Student: What is the target, and where does the binder sit?

Tutor: It is a DUF4440 domain-containing protein from Erythrobacteraceae, possibly just one domain of it. The site spans helices, loops and several strands.

Student: The target sequence is: MQSYNAGDAEAAARHYAPDAFVFIPGQELRTGRDEIRANISRFMADPNFALAYENERLDVAASNDLAYSRGLLTVSYTDPATDAVRTIQSHYLLVMRRDPNDGWQVVQDISF

The starting design, a 74-residue minibinder, is: MSEEEVERLLEELRRTLKSLGASEEEVEEIAEEVERLYEEGNAMPGLVGLHFLDLGYPSDAAEAAAKAFNRLTR

Co-folded model of the target and the binder:
């Protein structure tokens, strides 16, 4: 289920652990679900916002309690200075931890 | 993406899953779930692999599913 559509910021934030970190170059570090939900809501308010992911690797520790996903990330958004759509290609790394009660959750979400 | 292209990508996914050792039942379950996510249009592309891990599939199958989904949405 794609959590970024139509006011689904709360559902998207639920994929993140309560202690999760989000780092996006040029932006303040965000920690915890409230800050992450607010950031997702801000992106969703932009009608030109779009994400495209190209997973290159998904690997899970033998202990089955830590995993990572990495690959390419393309982001489109409205440049507030010009009203033009900007598109940026970058890399992503998601680190995920398995919670016995809540399943797999993102603990680190890093763009670079 | 045309219906023909979708079918081709899902068939590639089925072949990949079979080569990874997935049972016939697992192959169809995963392919159907990838198609369902694509048709709904609201899946977060970066979290598709995590979705399949959370459903209990091994990481190689989850990765294959994520890659197929990424190709469907490009």
């Amino acid at each position: 289920m794609q959590s970024y559509n139509a006011g689904d910021a709360e559902a998207a934030a639920r994929h993140y652990a309560p202690d999760a970190f989000v780092f996006i170059p040029g932006q303040e570090l965000r920690t915890g679900r409230d800050e992450i939900r607010a950031n997702i809501s801000r992106f969703m308010a932009d009608p030109n916002f779009a994400l495209a992911y190209e997973n290159e690797r998904l690997d899970v520790a033998a202990s089955n309690d830590l995993a990572y996903s990495r690959g390419l990330l393309t982001v489109s958004y409205t440049d507030p200075a010009t009203d033009a759509v900007r598109t940026i290609q970058s890399h992503y790394l998601l680190v995920m931890r398995r919670d016995p009660n809540d399943g797999w959750q993102v603990v680190q979400d890093i763009s670079f | 993406m045309s219906e023909e292209e979708v079918e081709r990508l899902l068939e590639e996914l089925r072949r990949t899953l079979k080569s990874l050792g997935a049972s016939e039942e697992e192959v169809e379950e995963i392919a159907e779930e990838v198609e369902r996510l694509y048709e709904e249009g609201n899946a977060m592309p970066g979290l598709v692999g995590l979705h399949f891990l959370d459903l209990g599939y091994p990481s190689d199958a989850a990765e294959a599913a994520a890659k197929a989904f990424n190709r469907l949405t490009r």

How are swaps in the binder judged?

Tutor: Each trial is compared with the incumbent, the best design so far. All structures and binding effects are computed, not measured.

Student: What happens to binding when the binder carries Leu47 to Phe?

Tutor: Predicted binding improves greatly, making this the incumbent. In the binder's third helix, Leu47 rests only against target His15, while Phe also reaches Ala12, Tyr16, Leu94 and Val106. The broad ring probably fills a largely hydrophobic pocket. Binder Asn42 also gains a hydrogen bond to target Asp8.

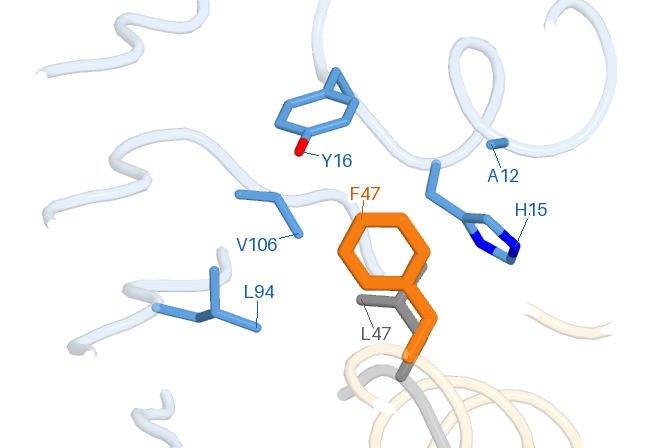
Leu47 to Phe beside target Ala12, His15, Tyr16, Leu94 and Val106, with the old side chain gray, the new one orange and target residues blue. Here and below, any dashes link polar atoms that lie close in one sampled model; the discussion ignores those that don't recur across predictions.

Student: I need a binder at least as good as the incumbent. Does Phe47 to Leu with Glu63 to Arg clear that bar?

Tutor: No, it is predicted to fall far short. It gives up the ring and reverses a charge beside target Arg57, but no reliable binding arrangement emerges, so its contacts cannot be read.

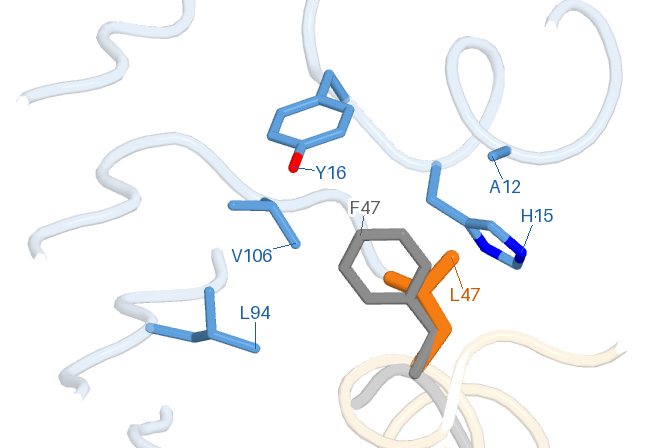
Phe47 to Leu, laid onto the earlier design's pose, near target Ala12, His15 and Tyr16.

Student: Does Phe47 to Ile with Glu63 to Gln strengthen or weaken binding?

Tutor: It is predicted to weaken it greatly. Ile keeps only target His15 from the pocket. In the binder's fourth helix, Gln63 trades a hydrogen bond with target Leu58's backbone for bonds to Asn55 and Glu56's backbone. The emptier pocket is a plausible cause, though this pair cannot establish that.

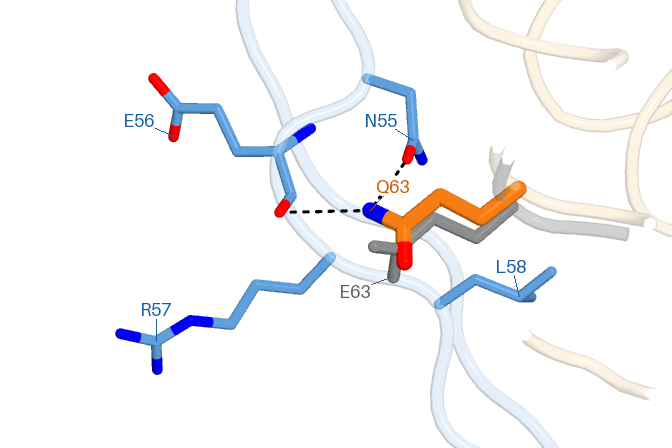
Glu63 to Gln beside target Asn55, Glu56, Arg57 and Leu58.

Student: Is binding lost with Asn42 to Tyr?

Tutor: Yes, predicted binding declines. Asn42, in a binder loop, hydrogen-bonds to target Asp8, whereas Tyr only grazes Gln2 and His15. The small amide seems better placed to meet that carboxylate.

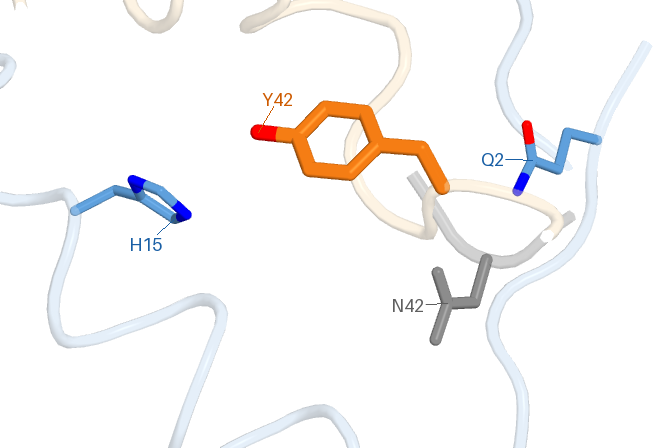
Asn42 to Tyr near target Gln2 and His15, with the old binder laid onto the new pose.

Student: Would Met44 to His with Leu53 to Ile bind any differently?

Tutor: Yes, more weakly, by prediction. In the binder's loop, His44 keeps target Tyr4 but exchanges the target's own Met44 for Tyr53. Ile53 retains leucine's partners, target Leu58, Val60 and Trp104. The bond to target Asp8 also disappears, and either swap could be responsible.

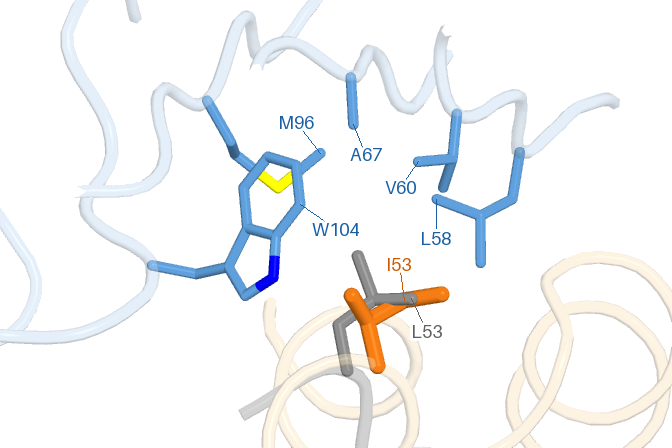
Leu53 to Ile among target Leu58, Val60, Ala67, Met96 and Trp104.

Student: How do Gly46 to Gln and Ser59 to Ala affect the thermodynamic favourability of binding?

Tutor: It goes up in the prediction, and both swaps join the incumbent. Gly46 hardly reaches target Tyr53 and Leu94, while Gln lies against both. Ala59 meets target Val60 as Ser did, with a less polar surface. Both changes could improve packing, and both favor helix formation, so the credit stays undivided.

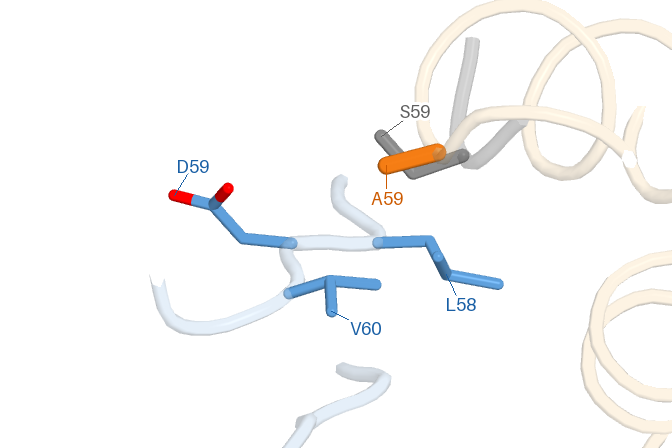
Ser59 to Ala beside target Leu58, Asp59 and Val60.

Student: What happens with Met44 to Leu and Glu63 to Gln?

Tutor: Predicted binding stays about level, so the incumbent stands. Leu44 keeps target Tyr4 and Met44 but loses Ala12. Gln63 again bonds to target Asn55 and Glu56's backbone. The swaps may each be neutral, or they may cancel.

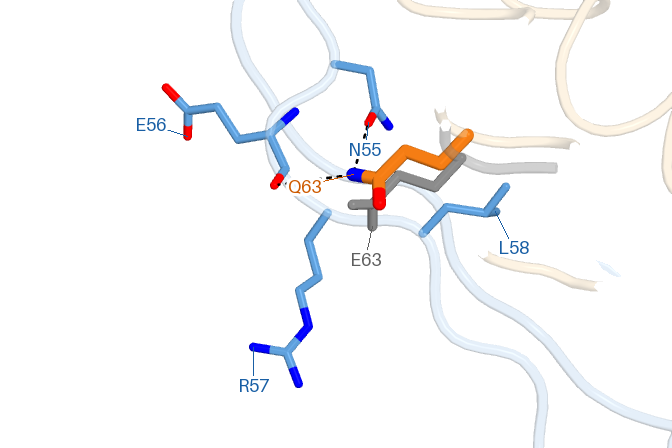
Glu63 to Gln with target Asn55, Glu56, Arg57 and Leu58.

Student: Does Asn42 to Asp with Asp54 to Tyr at least match the incumbent?

Tutor: No, it is predicted to fall short. Asp42 has little contact with target Asp8, perhaps because like charges repel. In the third helix, Asp54 hydrogen-bonds to target Trp104's backbone, while Tyr touches only Gly103. Either loss could matter.

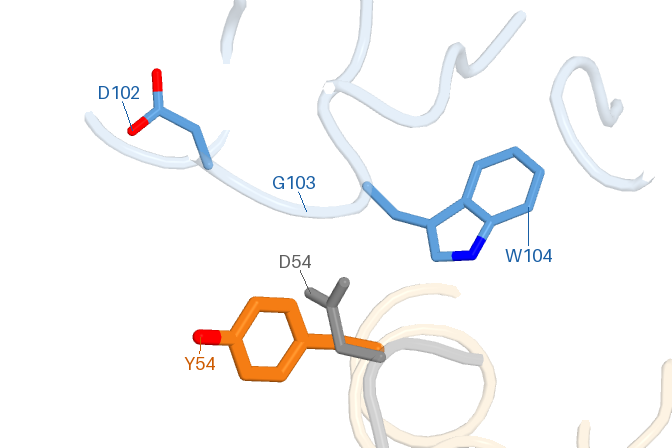
Asp54 to Tyr beside target Asp102, Gly103 and Trp104.

Student: Does Glu63 to Arg alone strengthen or weaken binding?

Tutor: It is predicted to weaken it sharply. Arg bonds to target Glu56's backbone instead of Leu58's and loses contact with Arg57. Binder Lys67 also stops packing against target Asn55 and Glu56. A long positive side chain probably fits badly near those two positive neighbours.

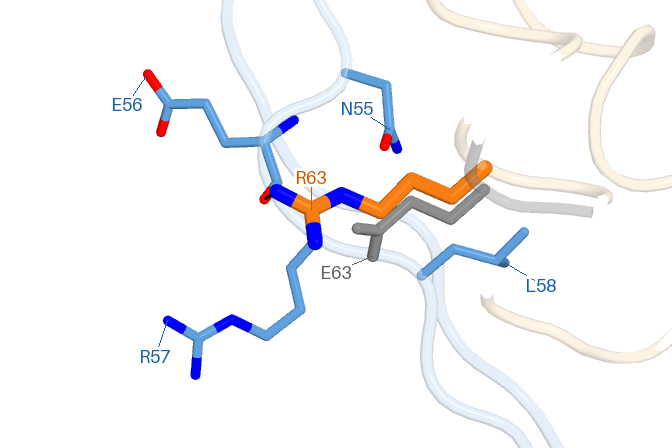
Glu63 to Arg beside target Asn55, Glu56, Arg57 and Leu58.

Student: Is binding lost with Asn70 to Gln?

Tutor: Yes, predicted binding declines steeply. This fourth-helix residue still bonds to target Asn55's backbone and touches Tyr53, but loses Glu54. Binder Pro45 also leaves target Tyr53, and Gln46 leaves Leu94. The extra methylene may push the surfaces out of alignment.

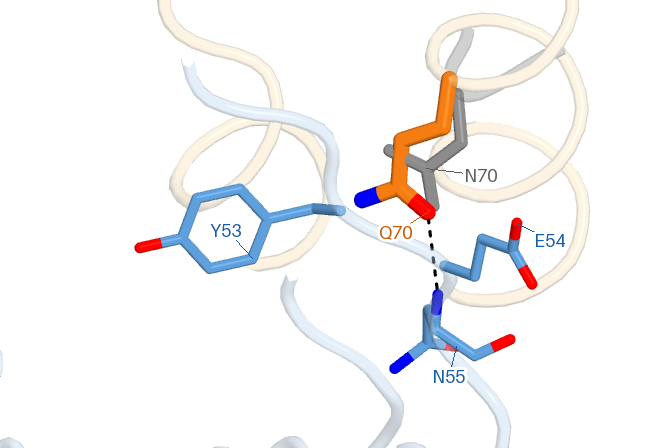
Asn70 to Gln beside target Tyr53, Glu54 and Asn55.

Student: Would Glu63 to Gln with Lys67 to Arg bind any differently?

Tutor: Yes, more strongly, by prediction, and this becomes the incumbent. Gln63 bonds to target Asn55 and Glu56's backbone while staying against Arg57 and Leu58. Lys67 lay against target Asn55 and Glu56; Arg loses Glu56 but bonds to Asn55's backbone. The two appear to suit the strand's exposed polar groups, though neither is tested alone.

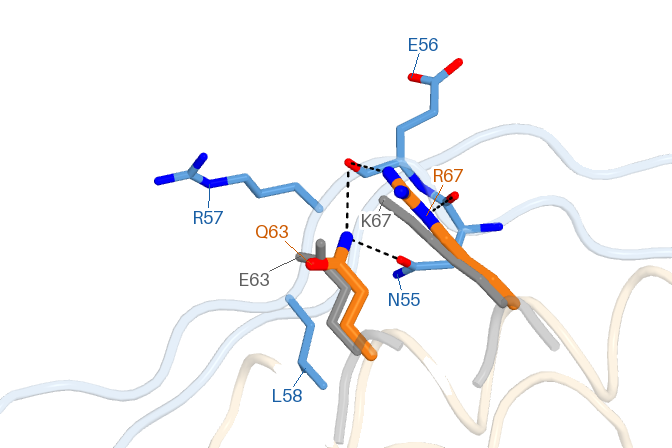
Glu63 to Gln and Lys67 to Arg along target Asn55, Glu56, Arg57 and Leu58.

Student: How do Asp54 to Ser and Arg74 to Met affect the favourability of binding?

Tutor: Predicted favourability goes far down. Ser54 keeps the bond to target Trp104's backbone but loses the packing against it and Gly103. At the binder's tip, Met74 only skims target Ala52, as Arg did. Binder Asn70 also switches its backbone partner from target Asn55 to Tyr53. The cost cannot be assigned to one swap.

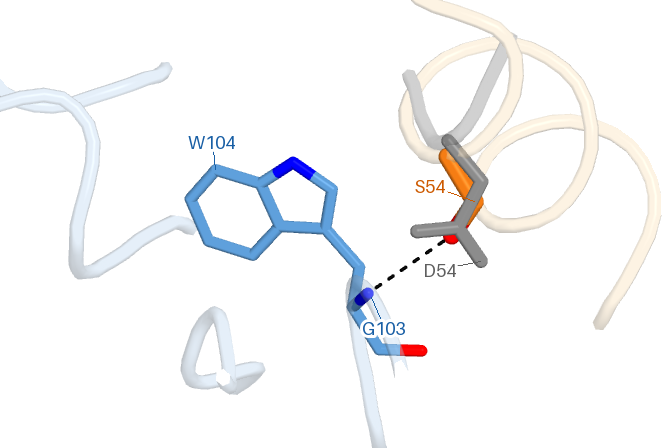
Asp54 to Ser beside target Gly103 and Trp104.

Student: What happens with Phe47 to Met and Arg74 to Tyr?

Tutor: Predicted binding deteriorates badly. Met47 keeps target His15 and Val106 but exchanges Ala12 and Tyr16 for Met96 and Trp104, while Tyr74 settles against Ala52. The binder shifts, and its Asn42 leaves target Asp8. A flexible chain may anchor less well than a ring, though Tyr74 could contribute.

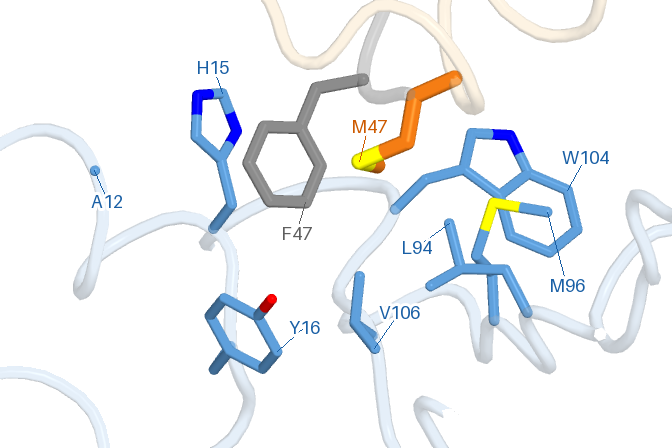
Phe47 to Met among target Ala12, His15, Tyr16, Met96, Trp104 and Val106.

Student: Is Arg67 to Ser at least as good as the incumbent?

Tutor: No, it is predicted to fall far short. Ser keeps the hydrogen bond to target Asn55's backbone but no longer packs against that residue. The bond alone appears insufficient without a long side chain covering the strand.

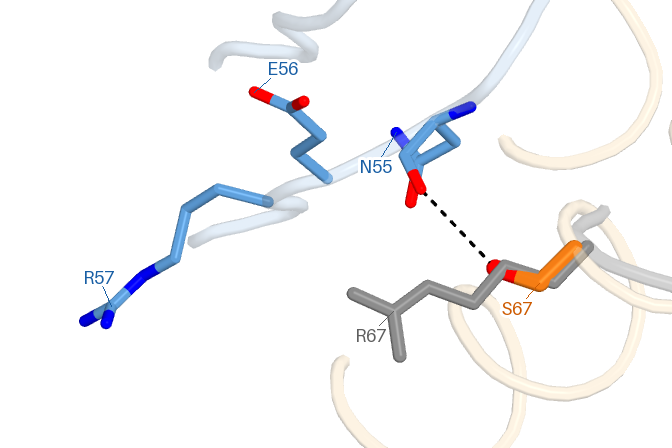
Arg67 to Ser beside target Asn55, Glu56 and Arg57.

Student: Does Asn70 to Asp strengthen or weaken binding?

Tutor: Neither; predicted binding stays about the same, and the incumbent keeps Asn. Asp preserves the contacts with target Tyr53 and Glu54 and the bond to Asn55's backbone. Considering the Gln result, length seems to matter more than charge here.

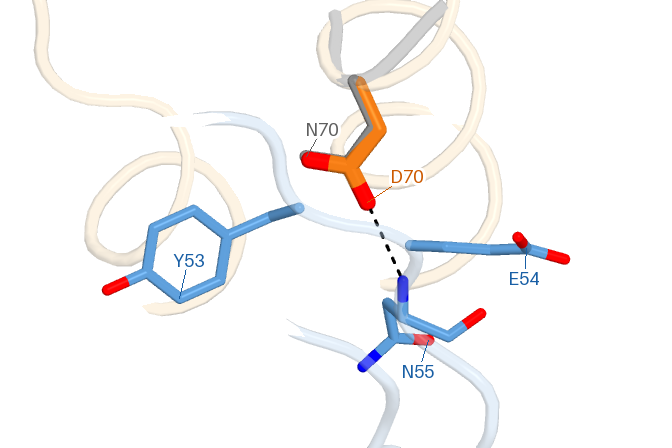
Asn70 to Asp beside target Tyr53, Glu54 and Asn55.

Student: Is binding lost with Gln46 to Thr and Arg67 to Glu?

Tutor: Yes, predicted binding declines. Thr46 keeps both target partners, Tyr53 and Leu94, and adds a hydrogen bond to Tyr53. Glu67 scarcely reaches target Asn55 and loses the backbone bond. An acid may be unwelcome near target Glu54 and Glu56, but Thr's own effect is unknown.

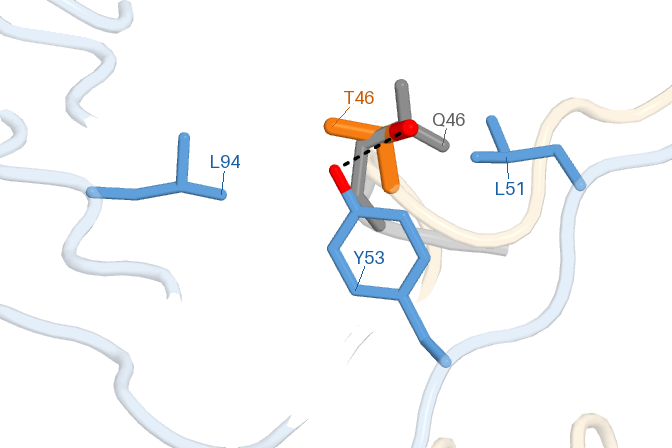
Gln46 to Thr near target Leu51, Tyr53 and Leu94.

Student: Would Ala62 to Leu bind any differently?

Tutor: Yes, far more weakly, by prediction. In the fourth helix, Ala62 only brushes target Leu58, while Leu presses against it. Binder Leu50 and Leu53 gain contacts too, although Gln46 loses target Leu94. The contacts do not explain so large a drop; crowding is one possibility.

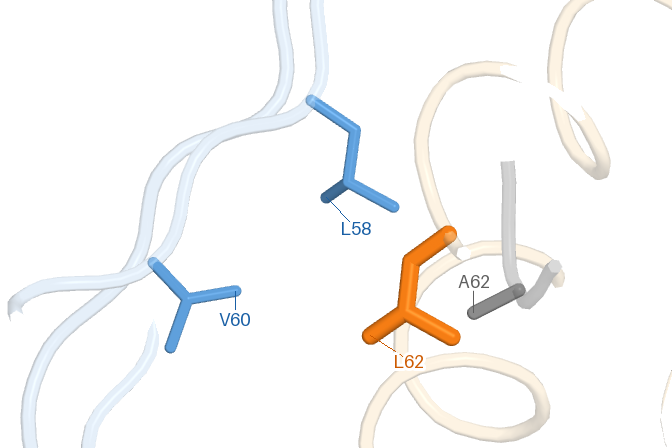
Ala62 to Leu near target Leu58 and Val60.

Student: How does Phe47 to Ile alone affect the favourability of binding?

Tutor: Predicted favourability drops sharply. Ile keeps target His15 but loses Ala12, Tyr16 and Val106, and binder Asn42 and Met44 lose target Asp8 and Met44 respectively. Being hydrophobic is apparently not enough: the ring seems both to fill the pocket and to position the neighbouring loop.

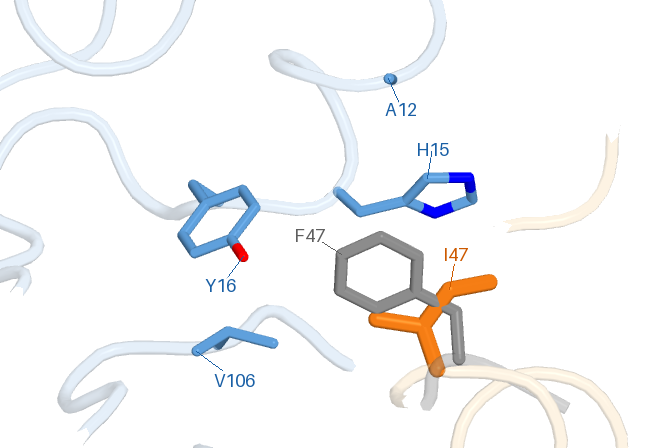
Phe47 to Ile beside target Ala12, His15, Tyr16 and Val106.

Student: What happens with Phe47 to His and Asn70 to Gly?

Tutor: Predicted binding deteriorates. His47 keeps target Ala12, His15 and Tyr16 and hydrogen-bonds to Tyr16, but loses Val106. Gly70 gives up target Glu54 and Asn55 and hardly meets Tyr53. Even with both swaps, the drop is milder than with Ile47, suggesting that a ring preserves part of the fit.

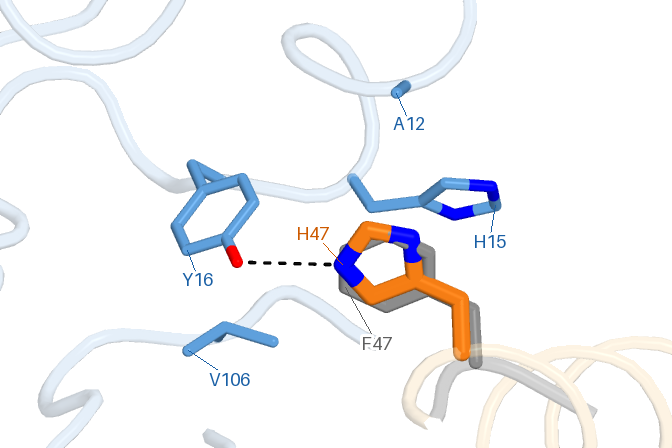
Phe47 to His beside target Ala12, His15, Tyr16 and Val106.

Student: Which design comes out best overall?

Tutor: The one carrying Gly46 to Gln, Leu47 to Phe, Ser59 to Ala, Glu63 to Gln and Lys67 to Arg. Its interface is confidently modelled, and it is predicted to bind far better than the start.

Its sequence is: MSEEEVERLLEELRRTLKSLGASEEEVEEIAEEVERLYEEGNAMPQFVGLHFLDLGYPADAAQAAARAFNRLTR

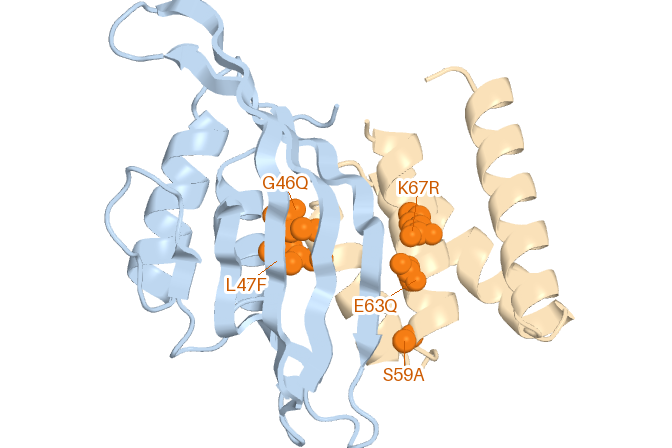
The whole final complex, with the target pale blue, the binder pale orange and side chains that differ from the start as orange spheres.

Student: So what does this target want from a binder?

Tutor: The predictions favor Phe47 in the pocket formed by target Ala12, His15, Tyr16 and Val106. Beside it, binder Leu50 and Leu53 cover the hydrophobic surface around target Trp104, Asp54 meets that residue's backbone, and Asn42 bonds to target Asp8. Gln46, against target Tyr53 and Leu94, and Ala59, against Val60, are favored as a pair.

Along the target strand from Tyr53 to Leu58, they favor hydrogen-bonding side chains of suitable length: Gln63 together with Arg67, and a short Asn or Asp at 70. They disfavor aliphatic replacements at binder position 47, Tyr at 42, Leu in place of the small Ala62, Arg at 63, a short Ser at 67 and the longer Gln at 70.